User: The target is a cyclic nucleotide-binding domain-containing protein from Gammaproteobacteria.

Target sequence: MTKLLENLYMFRGLSAADLSRIEAIAELESYSSGDLIFRQNDAADAFFVIQHGTVNIELDEEGDTGGHIAVATLGTGSHFGEMGFIDNQPRSASAIAASYSDILRIGYSAMKEVLESDSELSIHVYQQLARFLCSRLRLTTLDLRYERSQNLGHL

Starting binder: DIREELASLFENMEERLNYFLENEDFFRSNLGFGGDDDDDDDEGSVPERLERIYDELRRVYLKYKDDLDDDEIERIERLGRKLRKIFRQLAYPV

Predicted starting complex, target first:
Amino acid sequence: MTKLLENLYMFRGLSAADLSRIEAIAELESYSSGDLIFRQNDAADAFFVIQHGTVNIELDEEGDTGGHIAVATLGTGSHFGEMGFIDNQPRSASAIAASYSDILRIGYSAMKEVLESDSELSIHVYQQLARFLCSRLRLTTLDLRYERSQNLGHL
Amino acid sequence: DIREELASLFENMEERLNYFLENEDFFRSNLGFGGDDDDDDDEGSVPERLERIYDELRRVYLKYKDDLDDDEIERIERLGRKLRKIFRQLAYPV
Repeated sequence: MTKLLENLYMFRGLSAADLSRIEAIAELESYSSGDLIFRQNDAADAFFVIQHGTVNIELDEEGDTGGHIAVATLGTGSHFGEMGFIDNQPRSASAIAASYSDILRIGYSAMKEVLESDSELSIHVYQQLARFLCSRLRLTTLDLRYERSQNLGHL
Repeated sequence: DIREELASLFENMEERLNYFLENEDFFRSNLGFGGDDDDDDDEGSVPERLERIYDELRRVYLKYKDDLDDDEIERIERLGRKLRKIFRQLAYPV
């Protein structure tokens, strides 16, 4: 658990004492293949770290009638669901276990209590989250550039 | 020979993209960090490295667009789809 958490963007460089405080609020949940972890547009109250297994990230097709667009498959060591910790918005996609999976759940309220008690820890965690989100935004921008150039470089 | 030059460029781009796809969990976990990635001589953060491949693909298309045959156009489209898959796998919206 400690090695898994210390490799996350938001927790890199934390002391063993700080990591232990975060481990104390993490809850291990097990999922079978096909189990829903959360659905797009659900209220968000936790983020997740994959200890073992795989998770599919999916978007509903237009019309919300059971069609899905597969966006990503996440493996061991990946995290997901952290955007709502920052902006308190609903889930932007669905997360579904693609295999038997052991996943750590970290509740937003519990994590906020840990951070509120330690301003250096809080600054560190939010800075790392910001860097991670910036990288995602850059990749999303590249995807948009490609889409707008789709007819083989019509820009 | 333009056909051979294009085939070599496309093969090089595909090898680089396959490397990302084969190591997605590593690159996802290190998305915001640049520098010394294991077994990779390319410099820069993951988004910067992928942007270079995107720019190369776009540059090849624009430079040769009136001279590309149907097979070359199809291969550019496949490389583009692979590139977009990597963007989405690394920048998943959750």

Advisor: All structures and binding changes here are computed, not measured.

User: The first round swaps G80F and F87L in binder helix 3, and P93T in its tail. G80 grazes target Y146, F87 contacts L142 and D143, and P93 meets V71 and S92. Does this cost predicted binding?

Advisor: Yes, predicted binding falls sharply. No reliable pose emerges, so contacts cannot explain why.

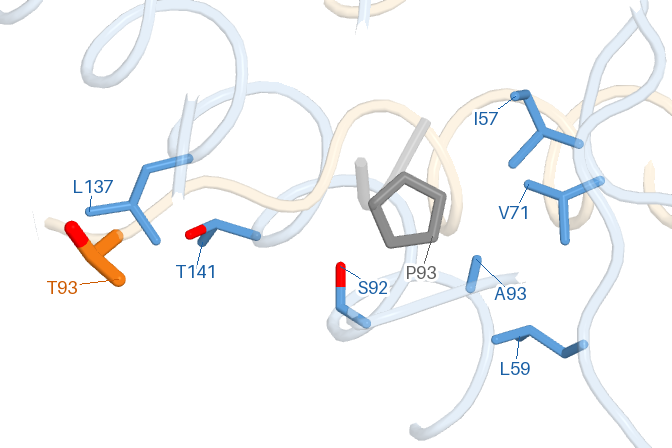
P93T overlaid on the parent pose near target V71 and S92, with old side chain gray, new orange and target blue. These views use one predicted model apiece and draw its polar contacts as dashes; the text goes by what most predictions agree on, which may be fewer bonds.

User: Is the variant with S29N, G32P and R84Q predicted to bind less well? Binder S29, in helix 1, brushes target G77, loop G32 hydrogen-bonds to Y9, and R84 salt-bridges D143 and E147.

Advisor: No, predicted binding improves, making this the parent sequence. N29 hydrogen-bonds to target G77's backbone, P32 lies against Y9, R131, F132 and S135, and Q84 hydrogen-bonds to both acids. Proline may stiffen the loop while covering aromatic surface, though no swap is isolated.

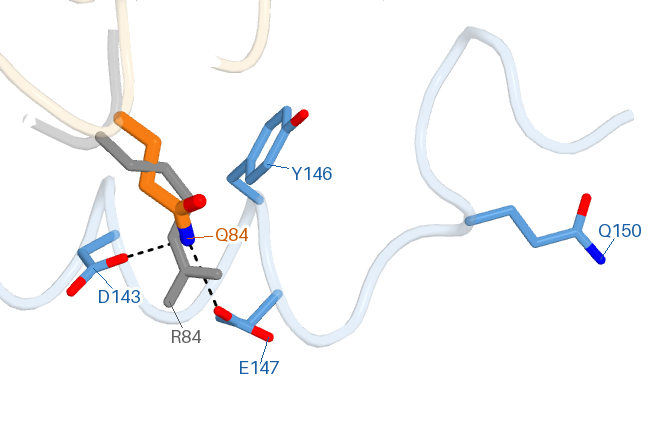
R84Q beside target D143, Y146 and E147.

User: Is it correct that E51F, A91F and P93F outperform the parent? Binder E51, in helix 2, pairs with target R145, A91 touches R136 and L139, and P93 bonds to S92.

Advisor: No, the prediction is far worse, with no dependable pose. Crowding or the lost charge pair could be responsible.

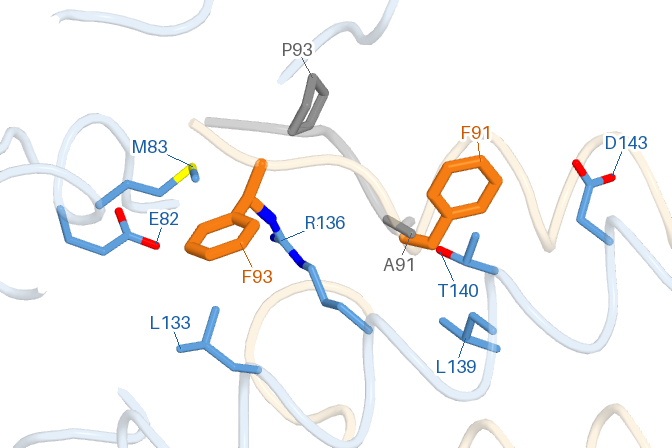
P93F and A91F near target M83, R136 and L139.

User: Do Y61F, Q84Y, A91Y and V94L cost anything? Binder Y61 touches target L155, Q84 bonds to D143 and E147, A91 meets L139, and terminal V94 nestles among F38, I57 and F80.

Advisor: Yes, a large predicted loss, without a trustworthy pose. A second aromatic at binder 91 hints at limited room there.

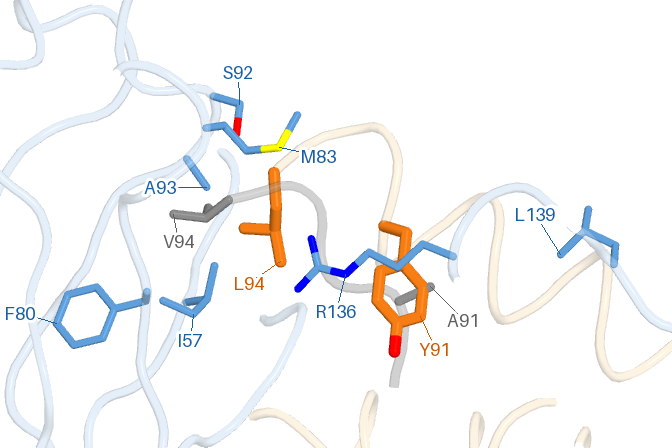
V94L and A91Y near target I57, F80 and L139.

User: Is the variant with P47S, L50I, F87Y and V94S expected to bind less well? Binder P47, in helix 2, contacts target S135, R138 and L139, L50 skims L139, F87 meets L142, and V94 touches F80.

Advisor: Yes, far less well in the prediction, with placement uncertain. Both serines plausibly sacrifice nonpolar contact.

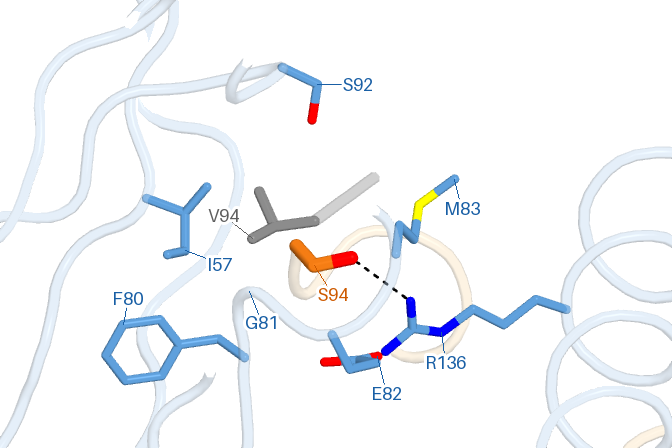
V94S near target I57, F80 and M83.

User: Do N29S, P32S and F87L outperform the parent? Binder N29 bonds to target G77, P32 covers Y9 and F132, and F87 meets L142 and D143.

Advisor: No, they are predicted to underperform. Binder L87 adds target L139, but S29 loses its hydrogen bond and S32 keeps only Y9, likely loosening that loop's grip.

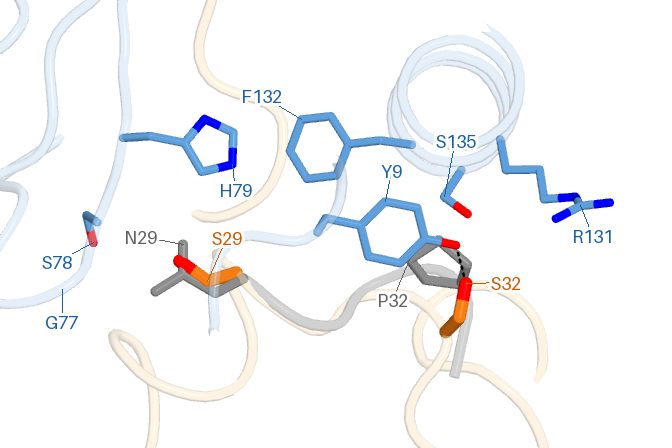
P32S and N29S near target Y9, G77 and F132.

User: Is there a cost to R28N, L31E, I76M and E77M? Binder R28 touches target L74, and L31 lies against F132, S135, R136 and L139. In helix 3, I76 lacks steady contact and E77 grazes target Y146.

Advisor: Yes, a heavy predicted one, with no credible pose. Binder E31 may put charge on a largely hydrophobic patch.

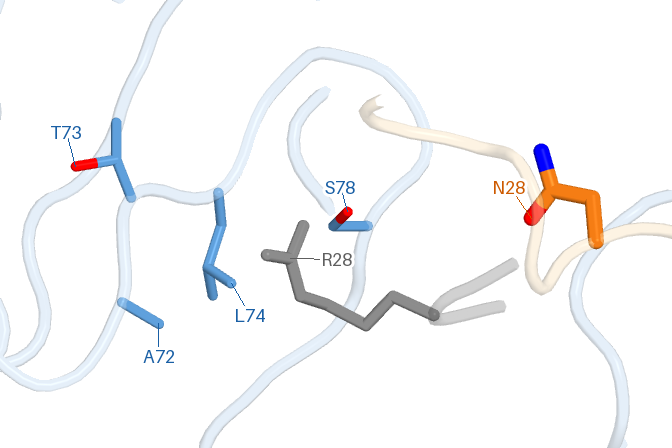
R28N overlaid on the parent pose near target T73, L74 and S78.

User: Would the variant with Q84I, P93D and V94Y be predicted to bind less well? Binder Q84 bonds to target D143 and E147, P93 to S92, and V94 contacts F38, I57 and F80.

Advisor: Yes, predicted binding is much weaker. Binder D93 gains a salt bridge to target R136, but I84 loses both hydrogen bonds and Y94 leaves F38 and F80, perhaps being too large.

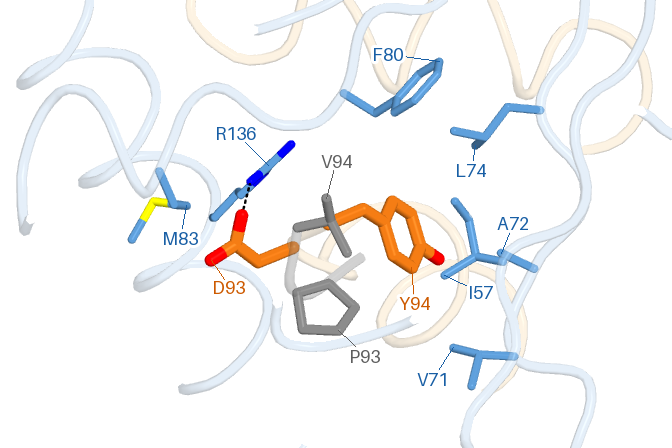
V94Y and P93D near target I57, L74 and R136.

User: Do K65F, P93D and V94E beat the parent? Binder K65, in helix 2, has no steady partner, P93 bonds to target S92, and V94 occupies the F38 pocket.

Advisor: No, they are predicted to fall far behind, and no clear pose forms. Glutamate probably suits that greasy pocket poorly.

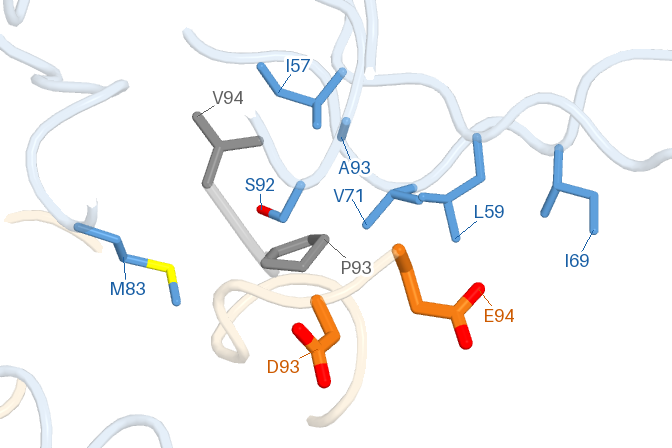
V94E and P93D overlaid on the parent pose near target I57, M83 and S92.

User: Do N29H, F33I, D55R and V94Q cost computed binding? Binder N29 bonds to target G77, loop F33 touches Y9, D55 pairs with R145, and V94 sits in its pocket.

Advisor: Yes, the computed loss is large. Binder H29 shifts to target H79 and I33 to R12. R55 loses the salt bridge, possibly repelled by R145, and Q94 loses F38 and I57.

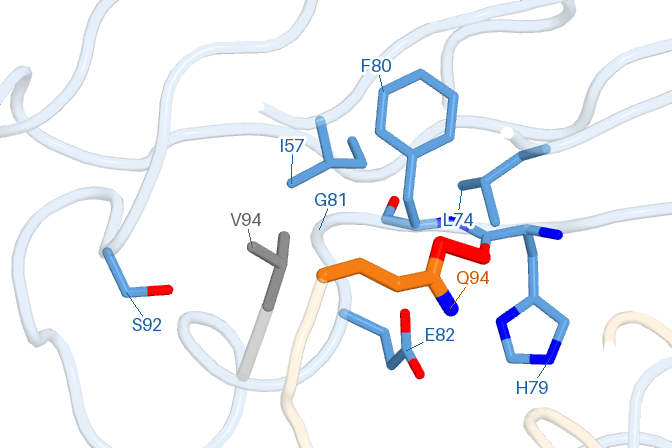
V94Q near target L74 and F80.

User: Is the variant with Y54F, G80A and F87M predicted to bind less well? Binder Y54, in helix 2, touches target R145 and Y146 and hydrogen-bonds to S149. G80 skims Y146, and F87 meets L142 and D143.

Advisor: Yes, less well by prediction. Binder F54 loses the hydrogen bond but adds target L142, A80 contacts Y146, and M87 keeps the same partners. These changes don't clearly explain the decline.

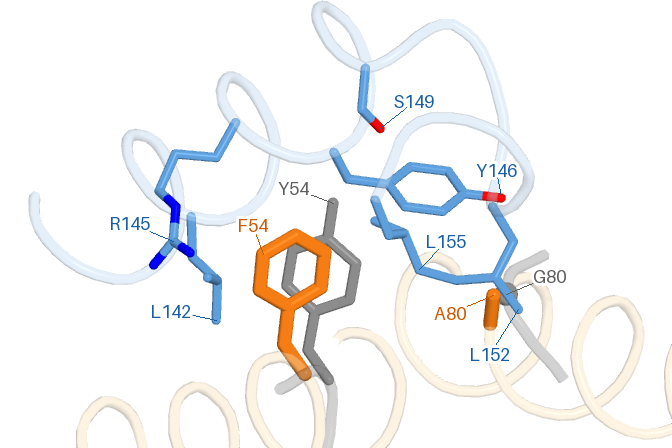
Y54F and G80A near target L142, Y146 and S149.

User: Is it correct that F33E, F87V, Y92V and P93A outperform the parent? Binder F33 touches target Y9, F87 meets L142 and D143, Y92 contacts V71 and A72, and P93 bonds to S92.

Advisor: Correct, they are predicted to outperform it, and this becomes the parent sequence. E33 salt-bridges target R12, V87 adds L139, V92 adds I57, and A93 reaches M83 and R136. Smaller residues may seat the tail better, since V94 gains a backbone bond to target M83.

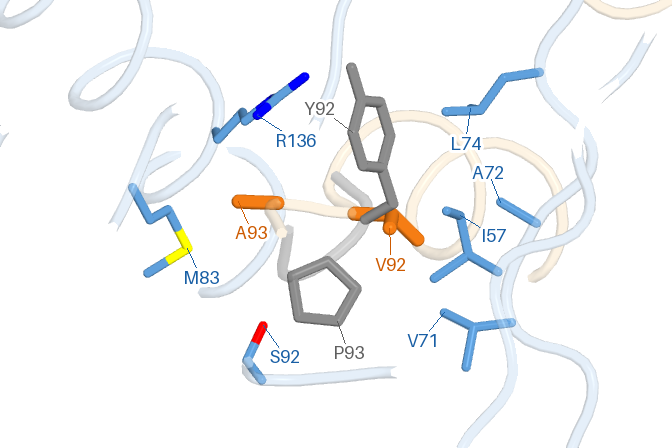
Y92V and P93A near target I57, M83 and R136.

User: Do P32M, G80Y and V92M cost anything? Binder P32 touches target Y9, F132 and S135, G80 grazes Y146, and V92 contacts I57, V71 and A72 and bonds to R136.

Advisor: Yes, predicted binding drops steeply. Binder Y80 reaches target L152 and L155, but M32 trades S135 for R131 and M92 keeps only V71. Long, flexible methionines may fit these sites poorly.

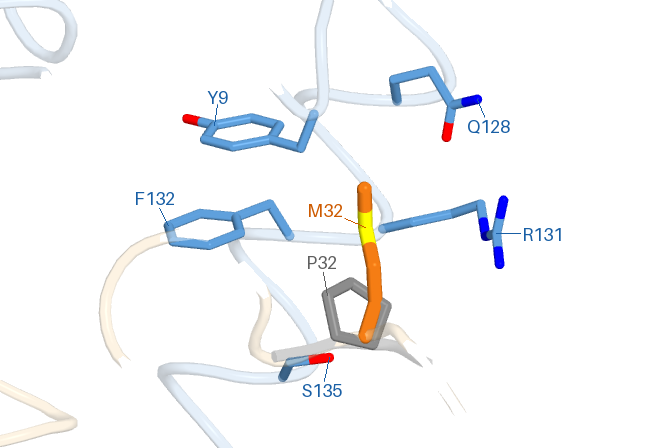
P32M near target Y9, R131 and F132.

User: Would the variant with R28Y, L31F, I76F and R88L be expected to bind less well? Binder R28 touches target L74, L31 contacts F132 and L139, I76 lacks a partner, and R88 salt-bridges D143 and E147.

Advisor: Yes, modelled binding declines. Binder Y28 gains bonds to target H79 and R136, and F76 brushes L155. However, F31 loses F132 and L139 and L88 loses both salt bridges, which likely outweighs the gains.

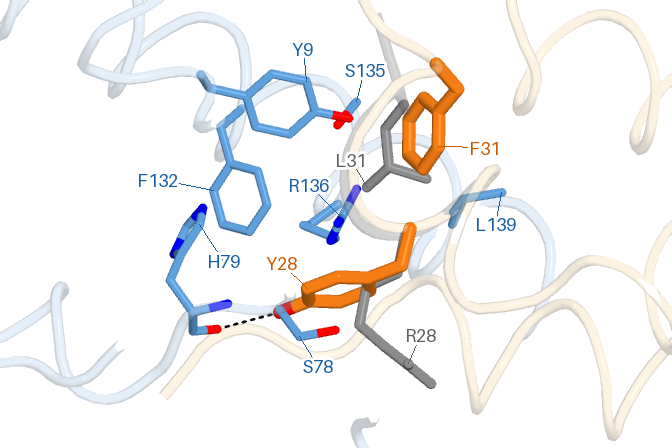
R28Y and L31F near target H79, F132 and R136.

User: Do D25N, Y54F and R58L outperform the parent? Binder D25, in helix 1, bonds to target G75 and S78, Y54 bonds to S149, and R58 touches L152.

Advisor: Yes, they are predicted to, giving a new parent sequence. N25 adds a bond to target T76's backbone, F54 reaches L155, and L58 lies against H154 and L155. Y54F also appeared in a losing variant, so any benefit may depend on L58 forming a nonpolar surface with it.

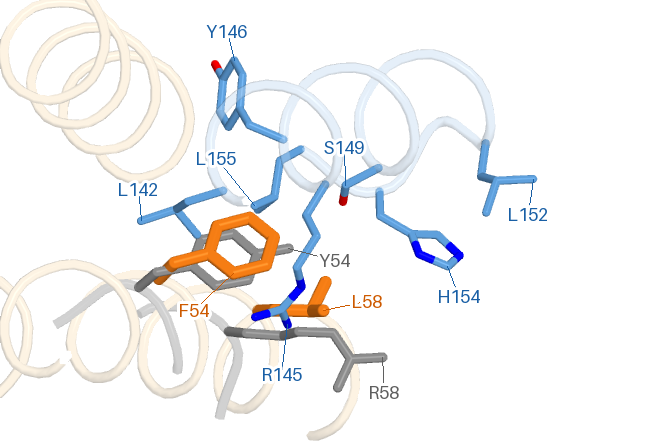
Y54F and R58L near target S149, H154 and L155.

User: Do R28K, E33N, L50V and A93F cost predicted binding? Binder R28 contacts target T73 and L74, E33 pairs with R12, L50 skims L139 and L142, and A93 meets M83, R136 and S92.

Advisor: Yes, the predicted loss is large. Binder V50 contacts target L142, but K28 loses L74 and N33 the salt bridge. F93 reaches F132 and L133 yet loses its S92 bond, and may displace V94, which leaves F38.

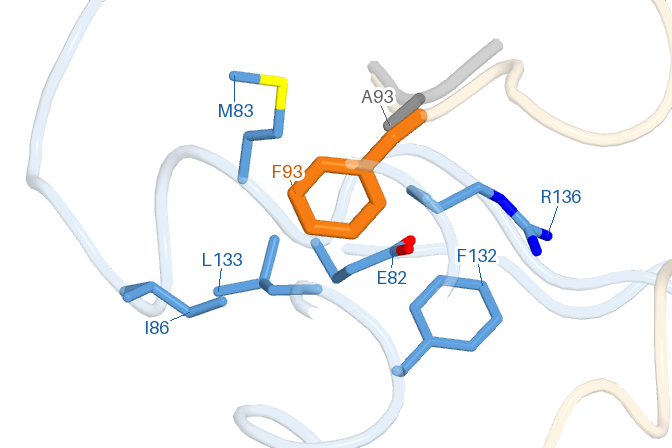
A93F near target M83, F132 and L133.

User: Which design is best, and what does this target want?

Advisor: The parent sequence from round 15, predicted to bind far better than the start: DIREELASLFENMEERLNYFLENENFFRNNLPEGGDDDDDDDEGSVPERLERIFDELLRVYLKYKDDLDDDEIERIERLGRKLQKIVRQLAVAV

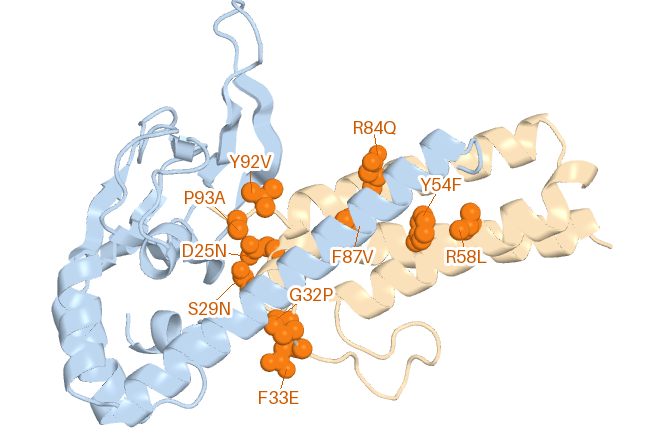
The final complex, target pale blue and binder pale orange, with changed side chains as orange spheres.

Swaps always came in groups, so individual preferences are inferences. The predictions favor a compact binder tail of V92, A93 and V94, fitting against target F38, I57, V71, F80 and M83. They favor nonpolar L31, P32, P47, V87 and A91 along the target helix from F132 to L142, and F54 with L58 around target L155.

Polar contacts border these patches: binder N25 and N29 hydrogen-bond to target G75, T76 and S78, E33 pairs with R12, E51 and D55 face R145, and Q84 and R88 engage D143 and E147. The predictions disfavor aromatics at binder 91 and 93, charge at 31, replacing V94, and giving up the salt bridges at 33, 51, 55 and 88.